Mutations in an antibody Fv designed against a Thalassobaculum DUF4174 protein

The target was a DUF4174 domain-containing protein from Thalassobaculum.

Target sequence: MNRRKILTLAGAGLVALAARPAQAGLLDKYRWKRRLLLVFAPVKPHPNLVVQRQRLKDAAAGLKEREVTIIEVVQDSVFVDGKLAIELNAKNLRKEFDTTIVEFNVVLIGKDGGEKLRRDEAVQVEELFKTIDAMPMRQQEMRQRGQKT

Starting Fv, with the heavy and light chains each numbered sequentially: VH: DVQLQESGPSLVKPSQTLSLTCSVTGDSITYQLQSWIRKFPGNRLEYMGYVFYEELITYNPSLKSRISITRDTSKNQYYLDLNSVTTEDTATYYCANINSPYWGQGTLVTVSA VL: DIVLTQSPATLSVTPGNSVSLSCRASQSVTRHLHWYQQKSHESPRLLIKYASTLESGIPSRFRGRGRGTRFRLSINSVETEDFGMYFCQQRKSLPFTFGGGTKLEIK

Here is the predicted structure of the unmutated complex.
């Protein structure tokens, strides 16, 4: 009963325009499963970290819907969705994501492992959502759920 | 908006200590990386060092035995001391931080007998 | 220390023409390369951060390109206000270092 469709459009020239190669590394287990929002801060009381945390807290439902895992790298500690992750090393994550101990950065990683957004100050959640909702995989997810962009 | 202003003597004798102050307005220096940079007469720029939160300090190795960078967050100021100066230390001295697109105005310090 | 080599040392240009300045790093600085302009009797001003991001308030005729060890600053249709010194700076590794500068002067 179910019709077999041979999708021969694989050669339709997937637009790999400007997508940077996905970086292999410490977070490979999230690839194709979760979007990652990395928040790097040099110190706990950094003003941008305080602001960013509050914005993310206020938008928790929208982040959950978009399958976002939040990874905070603060001084020498790493937190995944607010829980200390002793298996992750702050210095190695900074190296992998090309940040330094002295800077604040927000980095959004797509499910393909590609960097989609980087800012040196706290980001409005609306900008994060706009960026995520423009991704092809996100649009496919919304169509499969009967949602439209 | 953050503004930085250098102050201190314009003339220092050889072997003395060069002491400069950077006064910052428009934001707290507490969580910012504060640095000193100098420009020599030939337009060569040299990063001297920085101080960061909880007194994390890094100096240019070429200066490490002579330089001290400190700060006073209650005054929103940070400081440069360069010991045992010679005429080779004649330069325009700037304060700057990572979060500022601008440097201070700069202050020319001449080291002369 | 990471050495930054800027070329040319001096670049003479007639206003309205376009120019390109080079900065080469002795080892990779990835994206941590910044460009400053310093006009006579002024403090340095940040033009480009992270190799290619235009600083707020900087005219769109300025453009940065590069990653790793080779970087360029382009100025499309040079204006008289653009003459002065241009420095690259790396902030990948301490100590942070500067290039020797390129003087942009009127032809």
């Amino acid at each position: 009963m179910n019709r077999r469709k041979i999708l021969t459009l694989a050669g339709a020239g997937l637009v790999a325009l400007a997508a940077r190669p996905a970086q292999a590394g410490l977070l490979d287990k999230y690839r194709w499963k979760r979007r990652l929002l990395l928040v790097f801060a040099p110190v706990k009381p950094h003003p941008n970290l305080v602001v960013q945390r509050q914005r993310l807290k206020d938008a928790a439902a929208g982040l959950k819907e978009r399958e976002v895992t939040i990874i905070e790298v603060v001084q020498d500690s790493v937190f995944v969705d607010g829980k200390l992750a002793i298996e992750l090393n702050a210095k190695n994550l900074r190296k992998e994501f090309d940040t330094t101990i002295v800077e604040f950065n927000v980095v959004l990683i797509g499910k393909d492992g590609g960097e989609k957004l980087r800012r040196d100050e706290a980001v409005q959640v609306e900008e994060l959502f706009k960026t995520i909702d423009a991704m092809p995989m996100r649009q496919q997810e919304m169509r499969q759920r009967g949602q439209k962009t | 908006d953050v503004q930085l202003q250098e102050s201190g003597p314009s003339l220092v004798k050889p072997s003395q200590t060069l002491s400069l102050t950077c006064s910052v307005t428009g934001d707290s220096i507490t969580y910012q990386l504060q640095s000193w940079i100098r420009k020599f007469p030939g337009n060569r720029l040299e990063y001297m060092g920085y101080v960061f939160y909880e007194e994390l300090i890094t100096y240019n190795p070429s200066l490490k035995s002579r330089i001290s960078i400190t700060r006073d967050t209650s005054k929103n100021q940070y400081y440069l001391d360069l010991n045992s100066v010679t005429t080779e230390d004649t330069a325009t001295y700037y304060c700057a931080n990572i979060n500022s697109p601008y440097w201070g105005q700069g202050t020319l310090v001449t080291v002369s007998a | 220390d990471i050495v930054l080599t800027q070329s040319p040392a001096t670049l003479s240009v007639t206003p309205g023409n376009s120019v390109s300045l080079s900065c080469r790093a002795s080892q990779s600085v990835t994206r941590h390369l910044h460009w400053y302009q310093q006009k006579s009797h002024e403090s340095p001003r940040l033009l480009i951060k992270y190799a290619s991001t235009l600083e707020s308030g900087i005219p769109s005729r300025f453009r940065g390109r590069g990653r790793g060890t080779r970087f360029r600053l382009s100025i499309n249709s040079v204006e008289t206000e653009d003459f002065g010194m241009y420095f690259c700076q790396q902030r990948k590794s301490l100590p942070f270092t500067f290039g020797g500068g390129t003087k942009l002067e009127i032809k």

All structures and binding outcomes described here were computed, not measured.

Round 1 made light Arg31Pro in CDR-L1. The arginine formed salt bridges with target Asp98 and Glu103, hydrogen-bonded to target Asn105 and the Asp98 backbone, and lay against target Arg118 despite their like charges. With this mutation, the binder was expected to bind far less tightly than the starting design. The variant could not be placed reliably on the target. Proline lacks arginine's charge and hydrogen-bond donors, and it may also have distorted the loop. The starting Fv remained the working design.

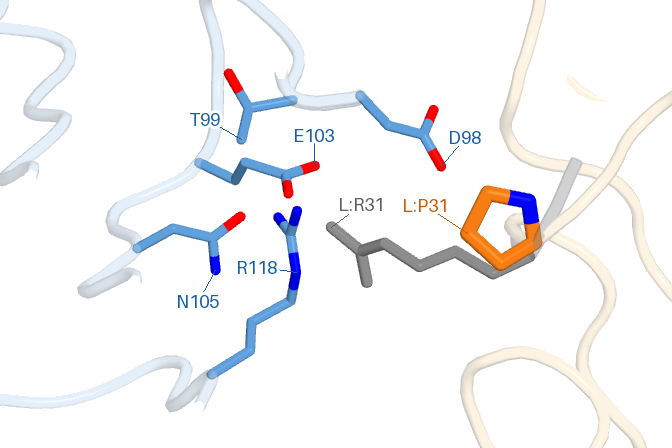
Light Arg31Pro laid onto the earlier pose near target Asp98, Glu103, Asn105 and Arg118, with the old side chain gray, the new one orange and target residues blue. In every panel, a dashed line is a polar contact in that particular model; only those that persist from model to model count as bonds in the text.

Round 2 made light Arg31Tyr/Arg91Leu, replacing the same arginine and a second one in CDR-L3 that grazed target Thr100. With this pair, the binder was predicted to grip the target much worse. Again no trustworthy complex emerged. Losing the light Arg31 salt bridges was a plausible cause, though the effects of the two mutations could not be separated. Neither was kept.

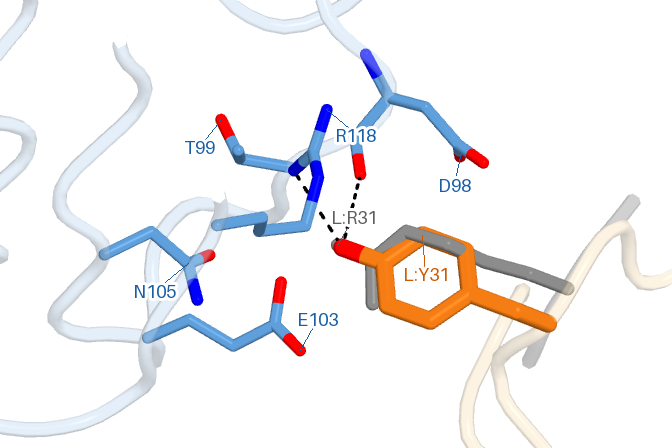
Light Arg31Tyr beside target Asp98, Glu103, Asn105 and Arg118.

Round 3 made light Glu55Met in CDR-L2, where the glutamate had no lasting contact with the target. In this variant, the binder's modelled hold was stronger, and it became the working design. Methionine did not engage the target either, so the contacts did not explain the gain. One possibility was that removing a negative charge suited a light chain facing the target's acidic Asp98, Glu103 and Asp120.

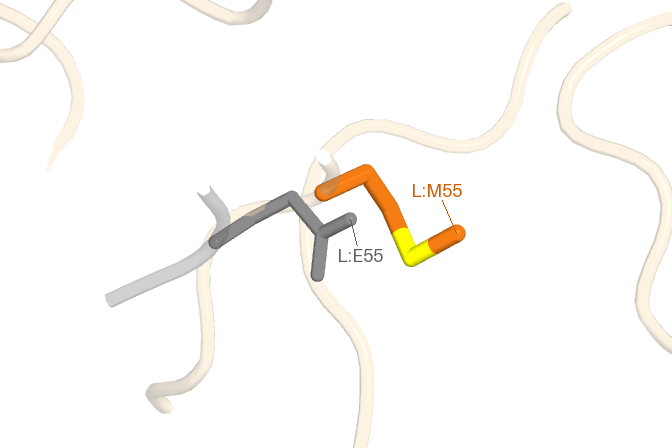
Light Glu55Met, with no target residue close enough to be drawn.

Round 4 made heavy Thr30Arg, at a CDR-H1 position without a regular partner on the target. Once it was made, the binder was predicted to grip about as tightly as the working design. The longer, positively charged arginine found no partner either, which probably explained the lack of effect. Threonine was retained.

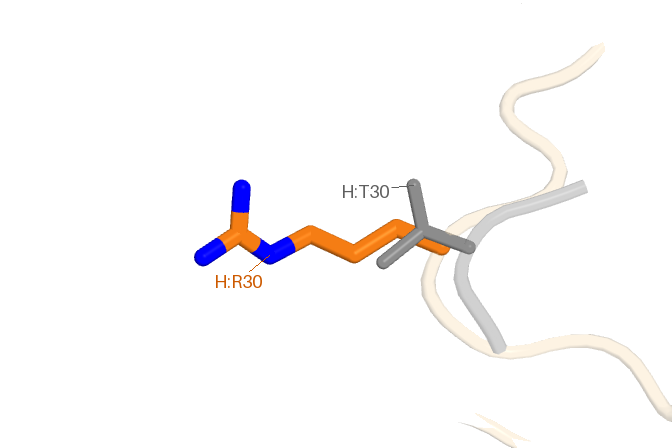
Heavy Thr30Arg, with no target residue within drawing range.

Round 5 made heavy Phe52Met in CDR-H2, where the ring rested on target Pro42 and Val43. With methionine, the binder was expected to bind about as tightly as before. The new side chain kept both contacts and reached target Val102, while light His32 exchanged its hydrogen bonds to target Asp98 for simple packing. A flexible nonpolar chain appeared to cover this hydrophobic patch adequately, but offered no advantage and was not adopted.

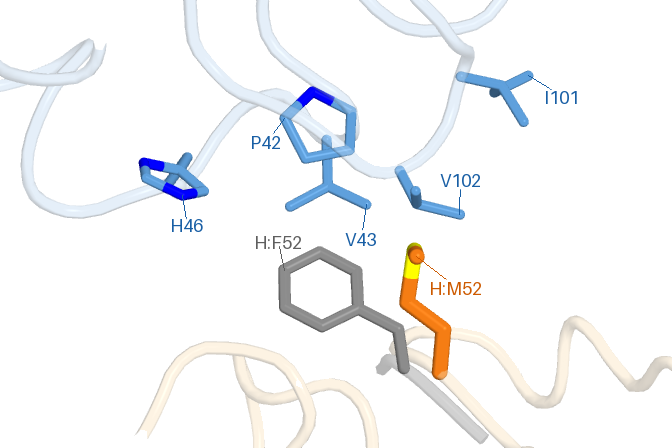
Heavy Phe52Met among target Pro42, Val43, His46, Ile101 and Val102.

Round 6 made light Phe96Tyr, adding a hydroxyl to a CDR-L3 ring that packed against target Val102. With tyrosine, the binder gripped the target about the same in the prediction. The new ring only brushed that valine, suggesting that close contact between the two was dispensable. Phenylalanine stayed.

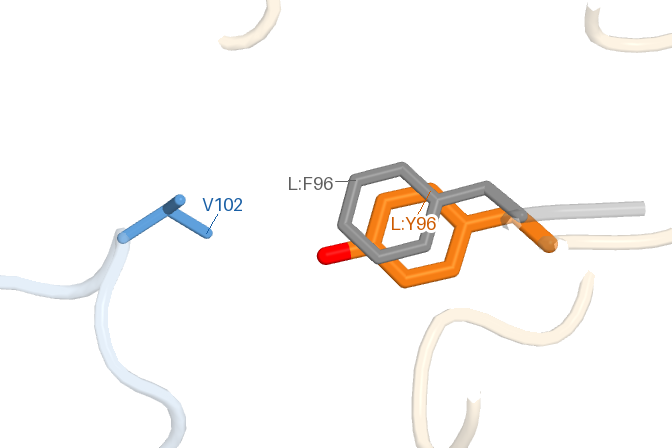
Light Phe96Tyr next to target Val102.

Round 7 made light Lys49His, at a framework position that formed a salt bridge with target Asp120. In this variant, the computed hold on the target was far weaker. Histidine, shorter and mostly uncharged, scarcely reached the aspartate. Light Arg31 also lost both salt bridges and its bond to the target Asp98 backbone. Light His32 gained packing against target Asp98 and Thr100, and light Tyr50 a hydrogen bond to that Asp98, but these evidently did not compensate. The lysine probably helped to position the light chain as well as supplying an ion pair, and it was retained.

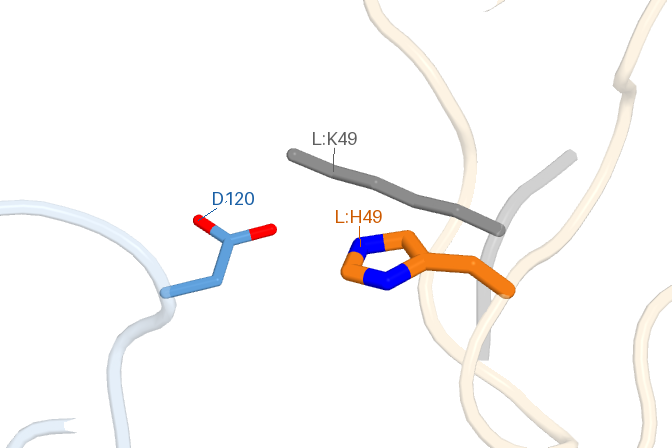
Light Lys49His beside target Asp120.

Round 8 made heavy Glu55Tyr in CDR-H2, where the glutamate hydrogen-bonded to target Gln75. Once tyrosine was in place, the binder was predicted to grip about as tightly as the working design. The ring made only glancing contact with target Val43 and Gln75, and light Phe96 no longer packed against target Val102. The hydrogen bond therefore seemed to contribute little. The mutation was not carried forward.

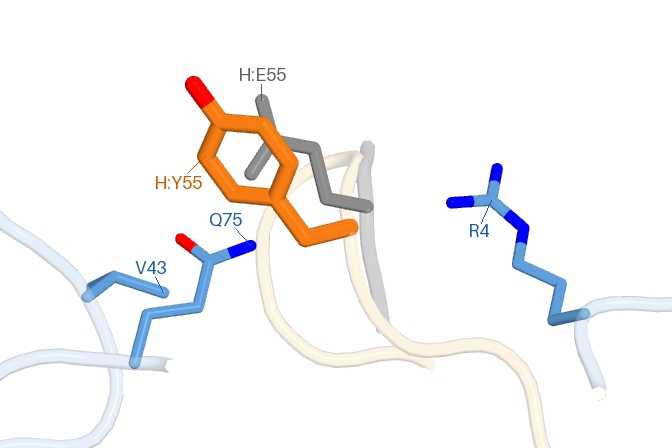
Heavy Glu55Tyr near target Arg4, Val43 and Gln75, with the old binder laid onto the new pose.

Round 9 made heavy Phe52Leu, returning to the ring that covered target Pro42 and Val43. With leucine, the binder was expected to bind roughly as tightly. Both contacts survived. Together with the methionine result, this suggested that the patch accepted sizeable hydrophobic side chains whether or not they were aromatic. The working design was unchanged.

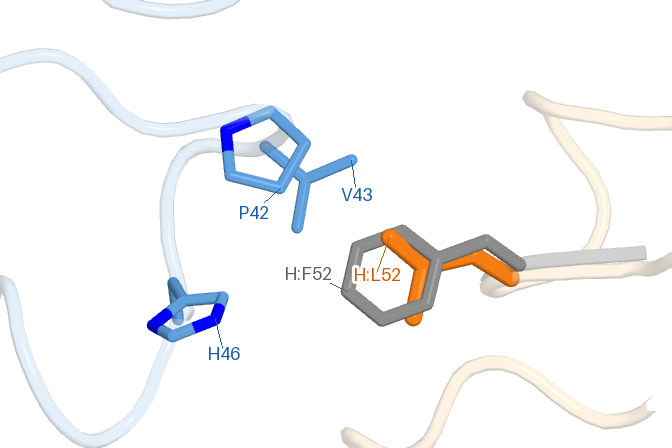
Heavy Phe52Leu beside target Pro42, Val43 and His46.

Round 10 made light Phe96Ala, removing the ring that lay against target Val102. With alanine, the binder was predicted to grip the target worse. The small side chain made no consistent contact, and light Arg31 lost its salt bridge to target Glu103 and its hydrogen bond to target Asn105. Since the valine contact had faded without cost in rounds 6 and 8, the ring more likely mattered as bulk supporting the surrounding loops. Alanine was rejected.

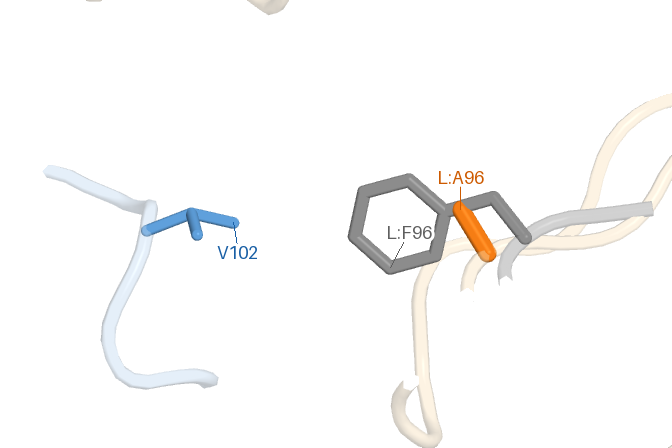
Light Phe96Ala next to target Val102.

Round 11 made light His32Phe in CDR-L1. The histidine hydrogen-bonded to target Glu103 and to both the side chain and backbone of target Asp98. In this variant, the binder's predicted hold was much weaker, and no dependable binding orientation was found. Phenylalanine cannot make those bonds and would put a larger, nonpolar ring between two carboxylates. Losing the bonds to target Asp98 had been tolerated in round 5, so the bond to target Glu103 or the ring's fit may have mattered more. Histidine stayed.

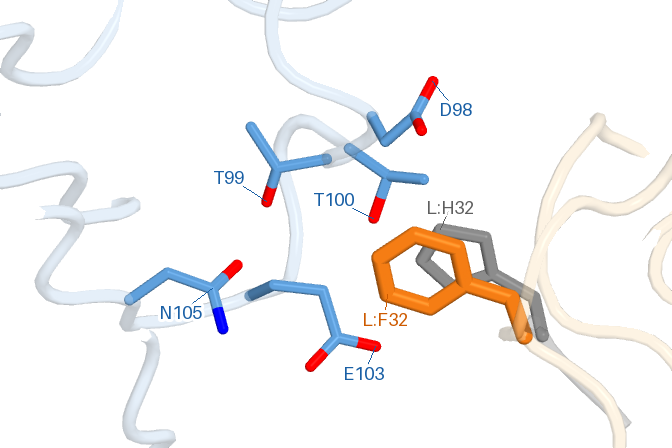
Light His32Phe among target Asp98, Thr99, Thr100, Glu103 and Asn105.

Round 12 made light Arg31Leu, again replacing the arginine that linked target Asp98, Glu103 and Asn105. Once it was made, the binder was expected to grip more loosely than the working design. Leucine only skimmed target Asp98, against which light His32 now packed. Because leucine lacks proline's backbone constraint, this was cleaner evidence that the arginine's polar contacts mattered, apparently outweighing any repulsion from target Arg118. Arginine was kept.

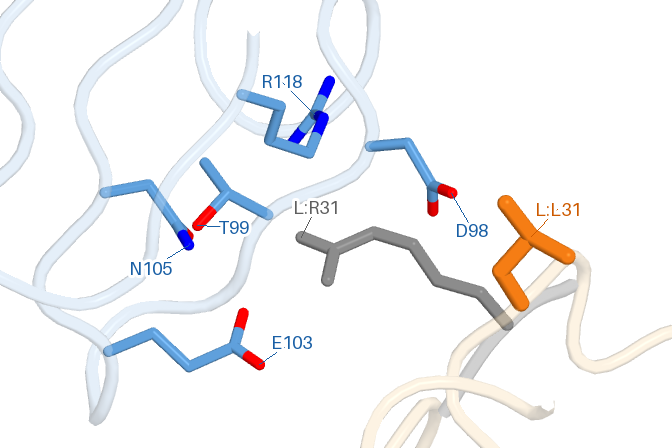
Light Arg31Leu beside target Asp98, Glu103, Asn105 and Arg118.

Round 13 made heavy Glu54Gly/light Pro95Asn, in CDR-H2 and CDR-L3 respectively. Neither original residue touched the target consistently. In this variant, the modelled hold was stronger, and both mutations joined light Glu55Met in the working design. The new residues made no lasting contacts themselves, but light Leu94 settled against target Ile101 while light Phe96 lost its packing on target Val102. Adding a glycine and removing a proline may have let the loops adjust, and shedding another negative charge may have helped. Neither mutation was tested alone, so the credit belonged to the pair.

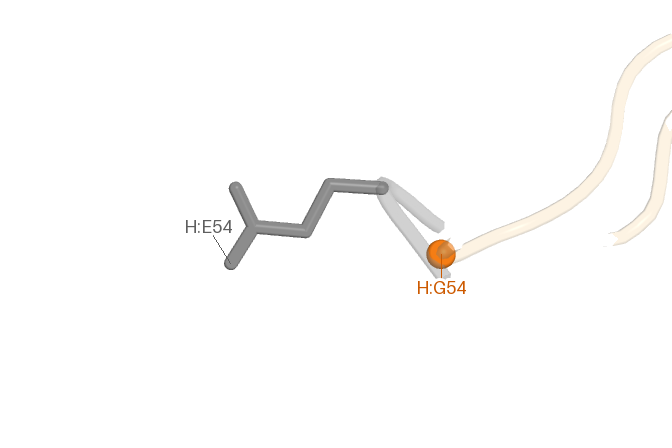
Heavy Glu54Gly, with no target residue near enough to appear.

Round 14 made heavy Thr30Arg/light Ser52Thr, at CDR-H1 and CDR-L2 positions that had no stable contact with the target. With both mutations, the binder was expected to bind about as tightly as the new working design. Neither replacement picked up a contact, in agreement with round 4 for the arginine. The pair was set aside.

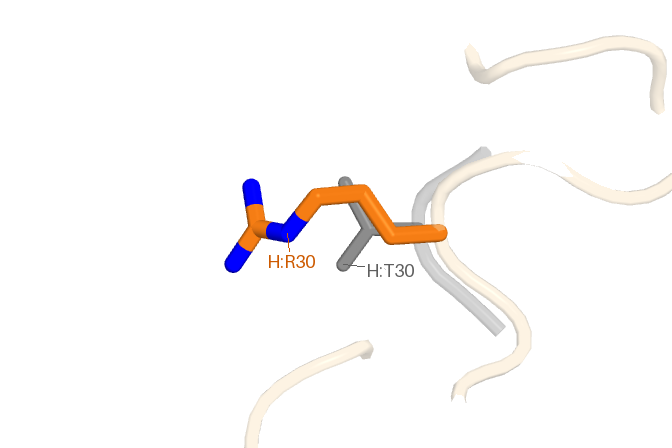
Heavy Thr30Arg, with no target residue close enough to show.

Round 15 made heavy Ile98Val/light Ser52Thr. Like the serine, the CDR-H3 isoleucine had no persistent partner on the target. With this pair, the binder's computed grip was about the same. Both changes were conservative and neither created a contact, which probably accounted for the result. They were not adopted.

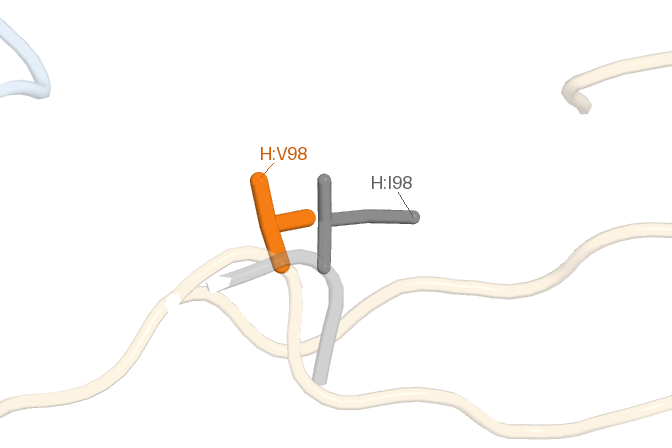
Heavy Ile98Val, with no target residue within drawing range.

Round 16 made heavy Tyr50Phe/light Tyr50Gly. The heavy tyrosine, in CDR-H2, packed against target Val102. The light one, in CDR-L2, lay against target Glu103 and Asp120 and hydrogen-bonded to that glutamate. In this variant, the predicted hold was far weaker. Heavy Phe50 preserved the valine contact, whereas light Gly50 kept none of its predecessor's contacts, and light Arg31 lost its links to target Glu103 and Asn105. That pointed to the missing light-chain ring as the likelier cause, although no single mutant confirmed it. Both mutations were dropped.

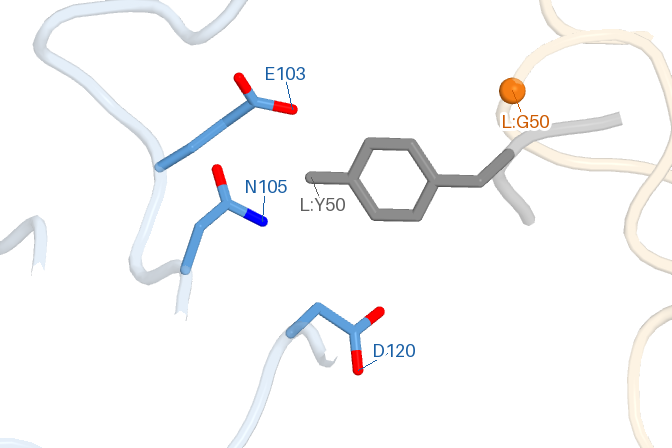
Light Tyr50Gly near target Glu103, Asn105 and Asp120.

The best design overall was the one from round 13, carrying heavy Glu54Gly and light Glu55Met/Pro95Asn. It was predicted to bind far better than the starting Fv, with a confidently modelled interface, even though none of its three new residues made steady contact with the target.

Final sequence: VH: DVQLQESGPSLVKPSQTLSLTCSVTGDSITYQLQSWIRKFPGNRLEYMGYVFYGELITYNPSLKSRISITRDTSKNQYYLDLNSVTTEDTATYYCANINSPYWGQGTLVTVSA VL: DIVLTQSPATLSVTPGNSVSLSCRASQSVTRHLHWYQQKSHESPRLLIKYASTLMSGIPSRFRGRGRGTRFRLSINSVETEDFGMYFCQQRKSLNFTFGGGTKLEIK

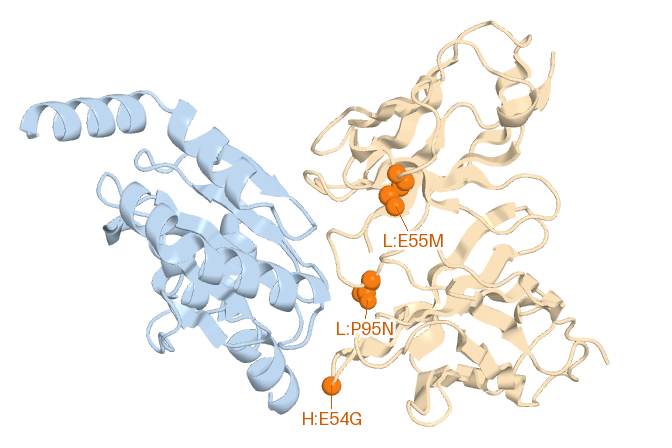
The whole final complex, with the target pale blue, the binder pale orange and side chains that differ from the start as orange spheres.

Above all, the predictions favored positive charges and hydrogen-bond donors facing the target's acidic residues. Light Arg31 bridged target Asp98 and Glu103 and reached target Asn105, light His32 and Tyr50 hydrogen-bonded to target Glu103, and light Lys49 paired with target Asp120. Light Thr30, Arg67 and Lys92 added polar contacts around target Asp98, though they were never varied.

On the target's nonpolar loops, the favored design supplied hydrophobic side chains. Heavy Tyr31, Phe52 and Tyr53 covered target Pro45, Pro42 and Val43 respectively, heavy Leu33 and Tyr50 met target Val102, and heavy Leu56 and light Leu94 met target Ile101. Of these, only heavy position 52 was varied alone, and methionine or leucine served about as well as phenylalanine.

The predictions argued against removing the charge at light 31 or 49, putting phenylalanine at light 32, or cutting away the ring at light 96 and probably light 50. Predicted gains came from leaving those residues intact and changing loop positions outside the direct contacts. Both gains included the removal of a glutamate, although charge was not shown to be the cause, and the other mutations at non-contacting positions made little difference.